User: The target is a bacterial alpha/beta hydrolase: MAQIFIHGLDSSNQGTKARFFKENYPDMIIPNFGGPLQERLEKLEKVLSGRSTINLIGSSFGGLMATIFAMDHPDRVKNLILLAPALPMLEALPEKREKIIPNPTWLYHGTEDTLLPLDTVIPVAQRIFPSLHLHVVEDDHMLHNTFRDIPWDELLTGS

The starting binder is: MEEVLKKLKEALENENFLGAMKLVNDRARKSDDPEDLKEFYDEVRKVLKELPSDQIKQIEEFYLLMKPIFIRLIRERERRRRRR

All structures and effects discussed here come from computational prediction rather than measurement.

Would K57→V be predicted to engage the target better than the starting binder?

Model: No, the starting binder is predicted to bind better and remains the current lead. Its loop residue K57 only grazes target G35, and the valine design cannot be placed reliably. So faint a contact doesn't explain the loss.

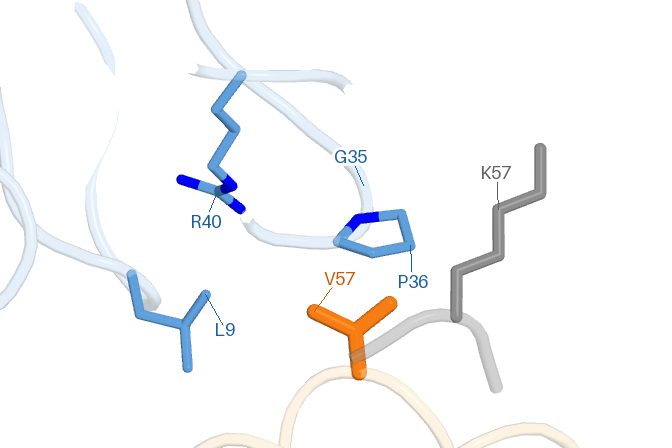
K57→V near target G35 and P36, with the old side chain gray, the new one orange and target residues blue. The close-ups each come from a single predicted structure, whose polar contacts are dashed; only those that persist from model to model count as bonds in the text.

User: Do K22→Q and Q58→N improve predicted binding?

Model: Yes, and this design becomes the current lead. In helix 2, Q22 rests on target L115, where lysine made no lasting contact. Loop residue N58 still meets target L9, but gives up glutamine's contact with G35 and hydrogen bond to R40. Either edit could account for the gain.

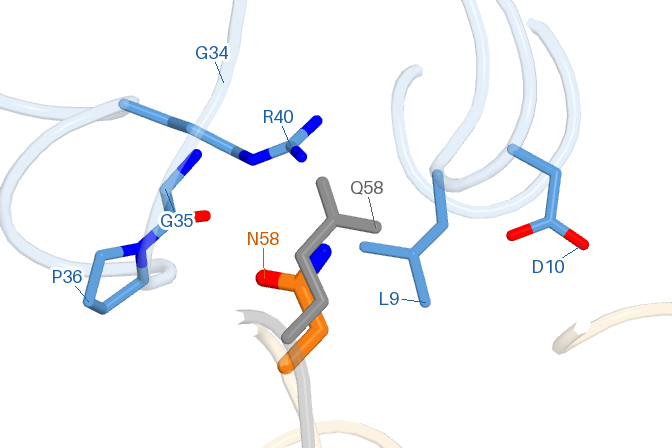
Q58→N beside target L9, G35 and R40.

User: Would L65→R tighten or loosen the modelled grip?

Model: Loosen it greatly, so it is dropped. L65, in helix 4, sits against target M89 and L116, while the arginine design has no dependable pose. This greasy patch probably cannot accommodate a long, charged side chain.

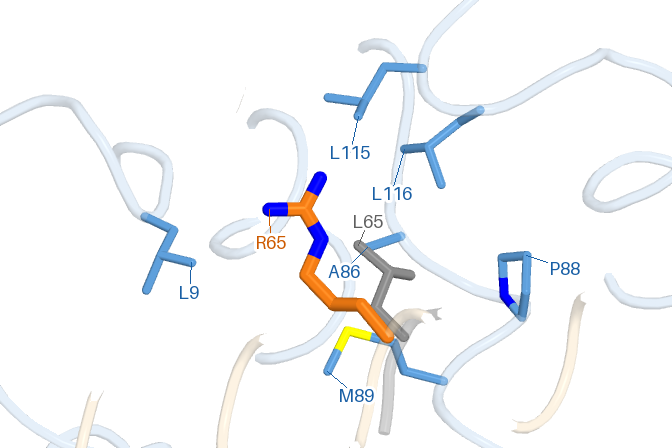
L65→R near target M89 and L116.

User: Is N25→L expected to raise or lower affinity?

Model: It is expected to lower it, and the current lead stands. N25, in helix 2, hydrogen-bonds to the backbone of target T114 and L115. Leucine's side chain cannot do that, which may be why its binding position is uncertain here.

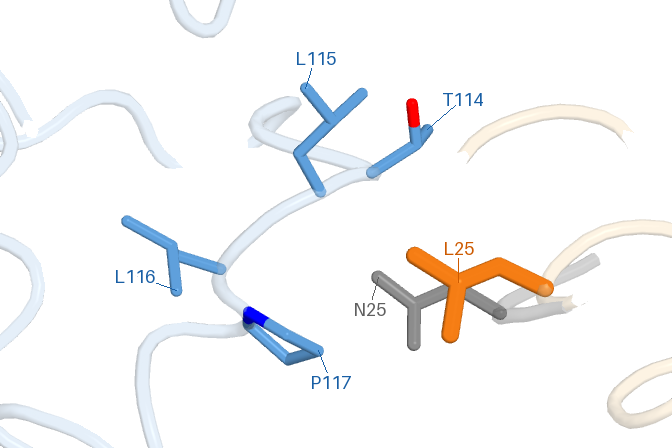
N25→L beside target T114 and L115.

User: Could L18→E cost the binder some of its predicted grip?

Model: No, the modelled grip tightens greatly, making this the current lead. Like leucine, this helix 2 glutamate touches target D10 and L115 and hydrogen-bonds to D10 through its backbone. It also brings like charges together, and binder R72 loses contact with target T120 and P123, so the contacts leave the gain unexplained.

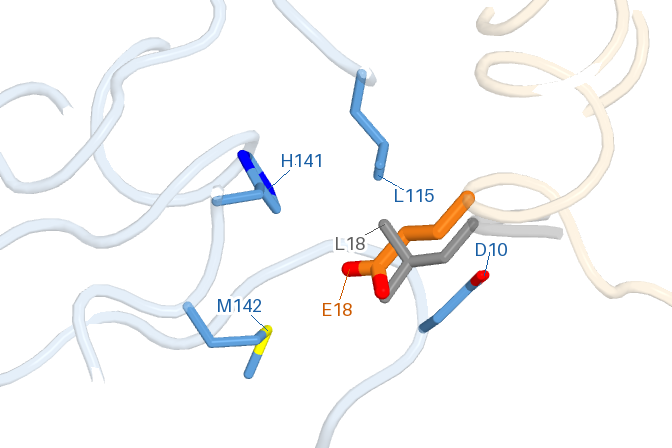
L18→E near target D10 and L115.

User: Would a design with E61→D and R72→T be preferred over the current lead?

Model: Yes, it is predicted to bind better, and both helix 4 edits are kept. The shorter D61 still nestles against target P36, L37, F61 and M89 and hydrogen-bonds to the L37 backbone. T72 meets target T120, shedding arginine's salt bridge with E91 but also its closeness to positive R127.

Binder K57 now reaches target P36, and binder N58 hydrogen-bonds to the target's G35 backbone. That suggests a closer fit, though neither edit can be credited alone.

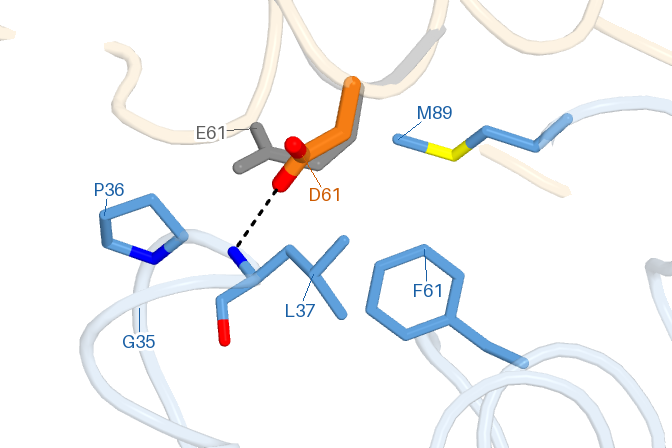
E61→D among target P36, L37, F61 and M89.

User: Do F17→W and L64→Q help binding in the predictions?

Model: No, predicted binding is far worse, with no reliable pose, and both are discarded. F17, in helix 2, lies on target L9 and makes a backbone hydrogen bond to D10. L64, in helix 4, covers target M89 and A92. Tryptophan may be too bulky, glutamine too polar, or both.

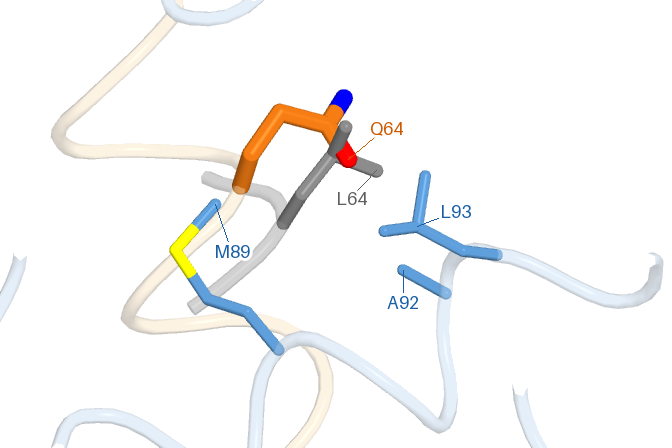
L64→Q near target M89 and A92.

User: Would K6→R strengthen or weaken the computed hold?

Model: Weaken it sharply, so K6 stays. Neither side chain at this helix 1 position makes lasting contact with the target, and the interface offers no explanation.

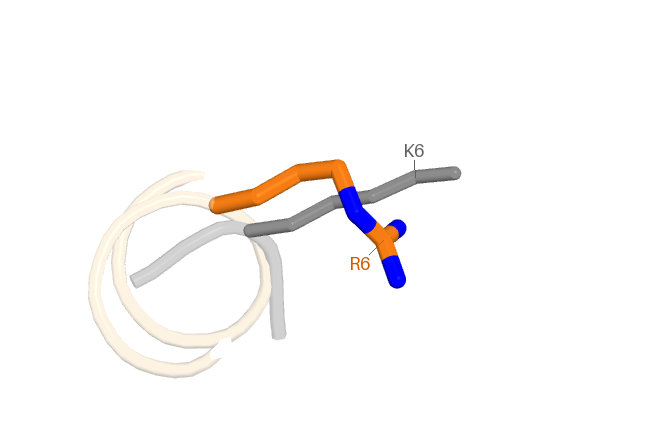
K6→R, with no target residue close enough to draw.

User: Are N58→Q and L65→I expected to enhance or reduce affinity?

Model: They are expected to reduce it greatly, and neither is kept. N58 touches target L9 and bonds to the G35 backbone, while L65 fits among target A86, P88, M89 and L116. The edited binder has no trustworthy pose. Glutamine's extra length or isoleucine's branching near the backbone could spoil the fit.

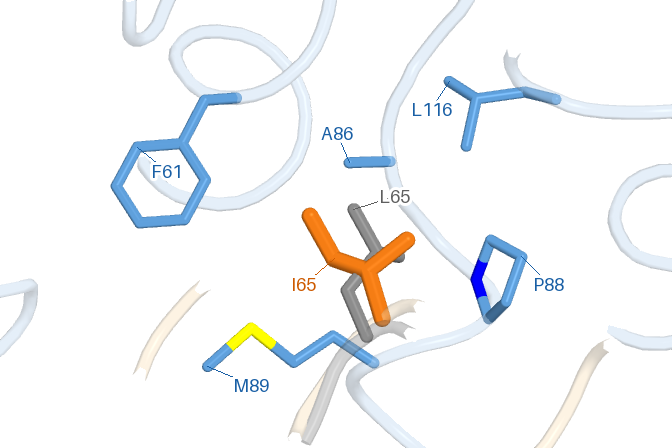
L65→I laid onto the earlier design's pose, near target A86, P88, M89 and L116.

User: Could N25→L, made on the current lead, cost it some grip?

Model: Yes, the predicted grip loosens, so N25 stays. Leucine rests against target L115 but forfeits the hydrogen bonds to the T114 and L115 backbone, apparently a poor trade in this design.

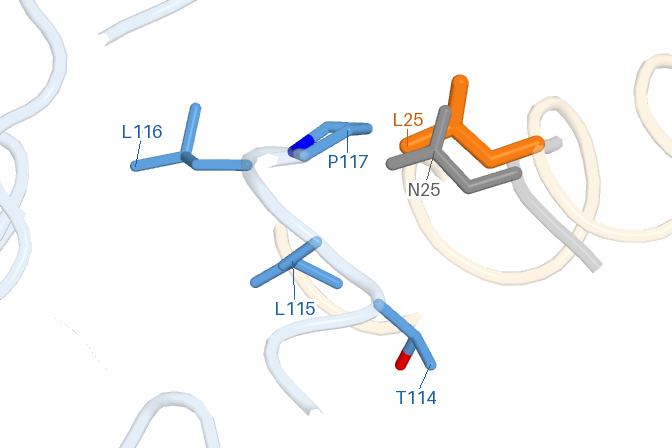
N25→L near target T114, L115 and P117.

User: Would Q22→I with N58→D be favored over the current lead?

Model: No, the current lead is predicted to bind far better, and the variant's placement is unresolved. Isoleucine cannot make Q22's hydrogen bond to target T114. Aspartate lacks the amide with which N58 probably donates a hydrogen bond to the target's G35 backbone. Either loss could matter.

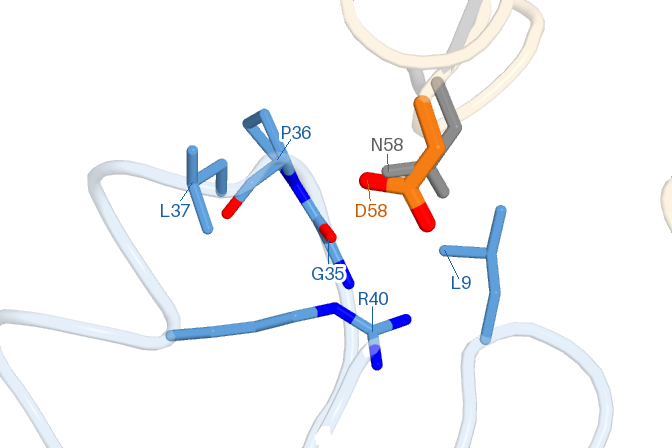
N58→D laid onto the earlier design's pose, near target L9 and G35.

User: Does combining N16→K with N25→L improve predicted binding?

Model: Yes, and the pair joins the current lead. L25 gives up the hydrogen bonds to target T114 and L115 and settles against P117. Loop residue 16 only brushes target D10, as asparagine or as lysine.

Since N25→L alone hurts this same background, K16 appears to make the difference. Its positive charge may suit acidic D10, but no salt bridge appears, and N16→K is untested alone.

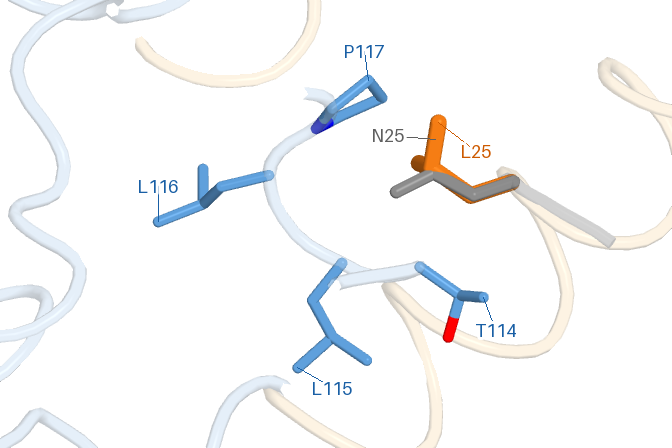
N25→L alongside target T114, L115 and P117.

User: Would K57→G and L64→G tighten or loosen the predicted grip?

Model: Loosen it greatly, so both are dropped. The glycines scarcely reach target P36, where K57 rested, or M89 and A92, which L64 covered. Binder N58 also loses target L9 and G35, and binder L65 loses target P88. Lost packing and a floppier backbone may both contribute.

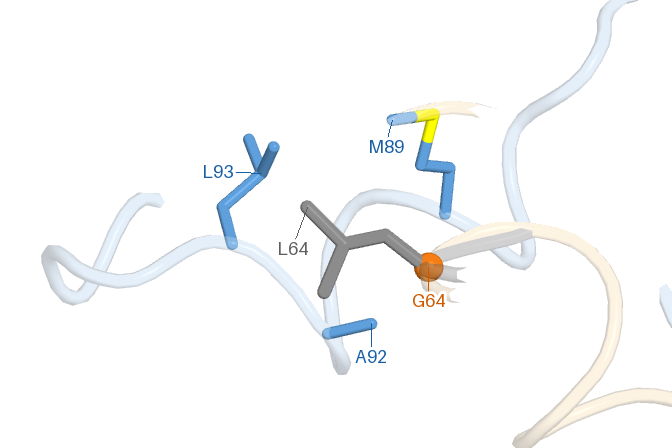
L64→G near target M89 and A92.

User: What is the expected effect of E39→A with L64→G on affinity?

Model: A large expected reduction, leaving the current lead unchanged. Position 39, in helix 3, has no steady contact either way. G64 again leaves target M89 and A92 nearly bare, the likelier cause, even though binder F17 gains contact with target D10.

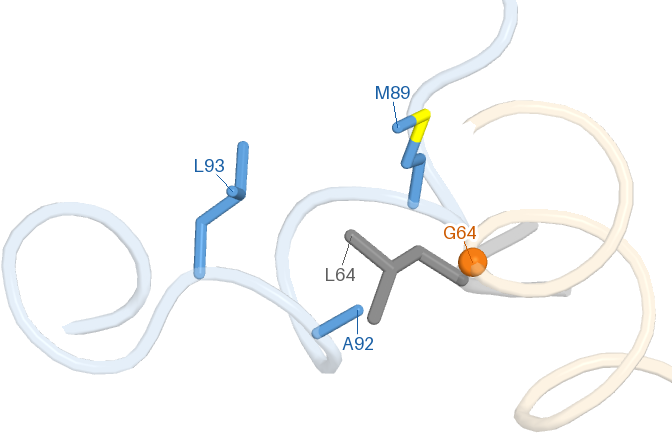
L64→G beside target M89, A92 and L93.

User: Could L64→I and I69→W weaken the modelled hold?

Model: Yes, the modelled hold is far weaker, with no convincing pose, and neither edit is kept. L64 lies on target M89 and A92, and I69, also in helix 4, on target P88 and T120. Both replacements are hydrophobic, so shape or bulk may be the trouble at either site.

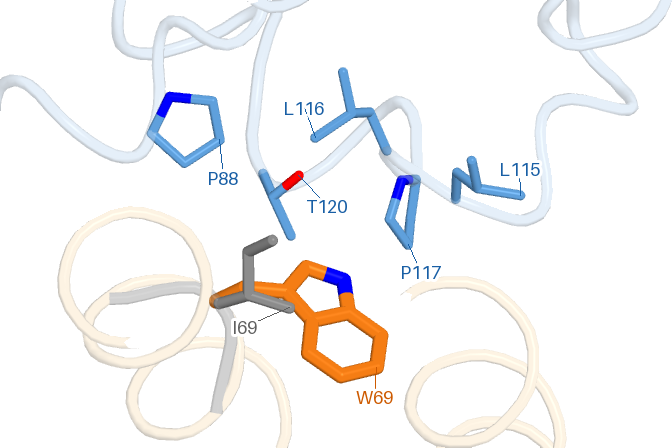
I69→W laid onto the earlier design's pose, near target P88 and T120.

User: Would E15→Q with L64→G engage the target better than the current lead?

Model: No, the current lead is predicted to bind far better. Loop residue 15 just skims target D10 before and after. G64 loses most of its contact with target M89 and A92, and binder N58 slips off target L9. Three different pairings with the same result point to L64→G, though it is never tested alone.

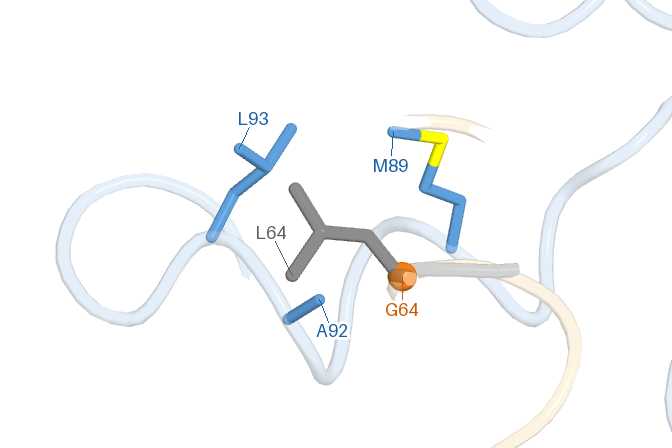
L64→G facing target M89 and A92.

User: Do N58→G and L64→A improve computed binding?

Model: No, computed binding is worse, and both are set aside. G58 loses target L9 and the hydrogen bond to G35, while A64 keeps target M89 but not A92. The drop is milder than in the G64 designs, perhaps because alanine preserves some packing and favors a helix, though the accompanying edits differ.

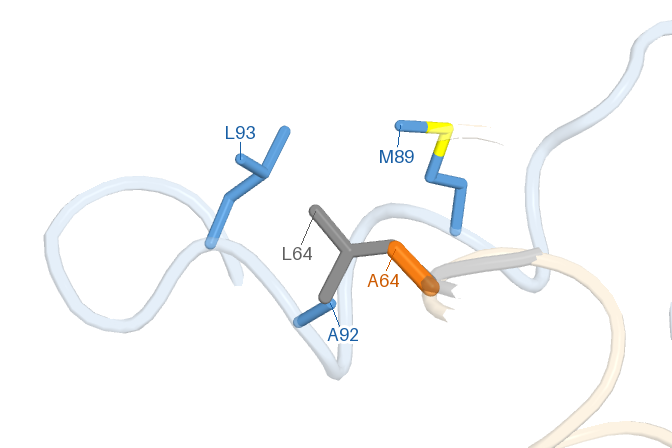
L64→A near target M89 and A92.

User: Would N14→E and E76→K tighten or loosen the grip?

Model: Likely neither: predicted binding is about the same, so the current lead stays. Position 14, in helix 1, makes no lasting contact either way. In helix 4, K76 turns a like-charge pairing with target D119 into a salt bridge, and binder R29 gains a hydrogen bond to the target's T114 backbone. These bonds may be too exposed to add much, or E14 may offset them.

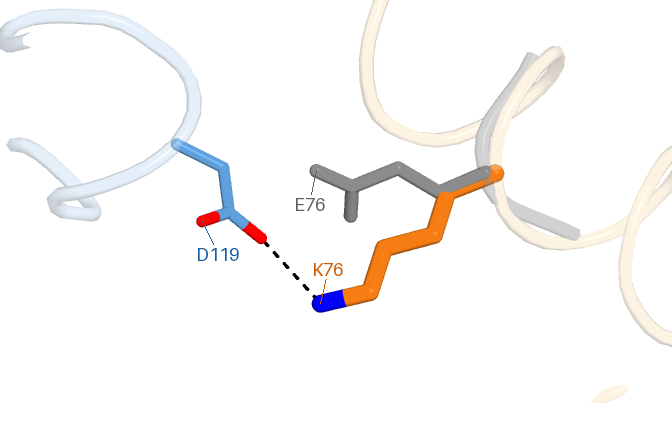
E76→K beside target D119.

User: Which design is best overall, and what does this target want from a binder?

Model: The best carries N16→K, L18→E, K22→Q, N25→L, Q58→N, E61→D and R72→T. It has a confidently modelled interface and is predicted to bind far better than the start. Its sequence is: MEEVLKKLKEALENEKFEGAMQLVLDRARKSDDPEDLKEFYDEVRKVLKELPSDQIKNIEDFYLLMKPIFITLIRERERRRRRR

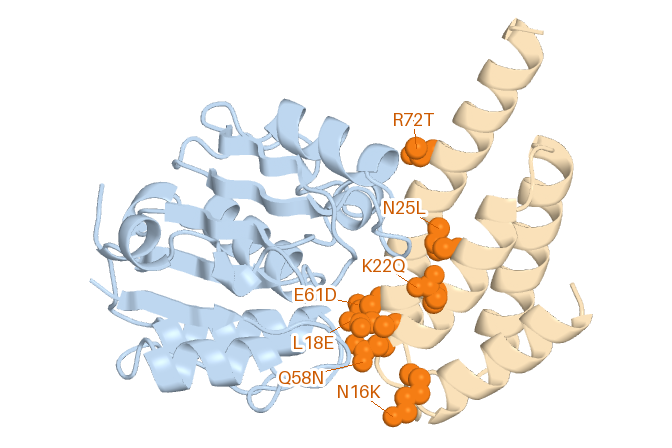
The final complex, with the target pale blue, the binder pale orange and side chains that differ from the start as orange spheres.

The predictions favor a hydrophobic face on helix 4, with binder L64, L65, P68 and I69 covering the target's patch around P88, M89, A92 and L116. Short polar residues flank it: binder N58 and D61 bond to the target backbone at G35 and L37, and binder T72 meets target T120.

On helix 2, they favor binder F17 and E18 at target L9 and D10, binder M21 against target L115 and L116, and an amide at 22 bonding to target T114. Leucine at 25 is favored only alongside K16; otherwise asparagine does better.

They argue against arginine at 65 or 6, valine at 57 and, from paired edits only, replacing N58, making L64 smaller or polar, or reshaping the hydrophobic face. Charge pairing alone is a poor guide, since E18 brings a large predicted gain beside an acidic residue while the design with a salt bridge at 76 brings none.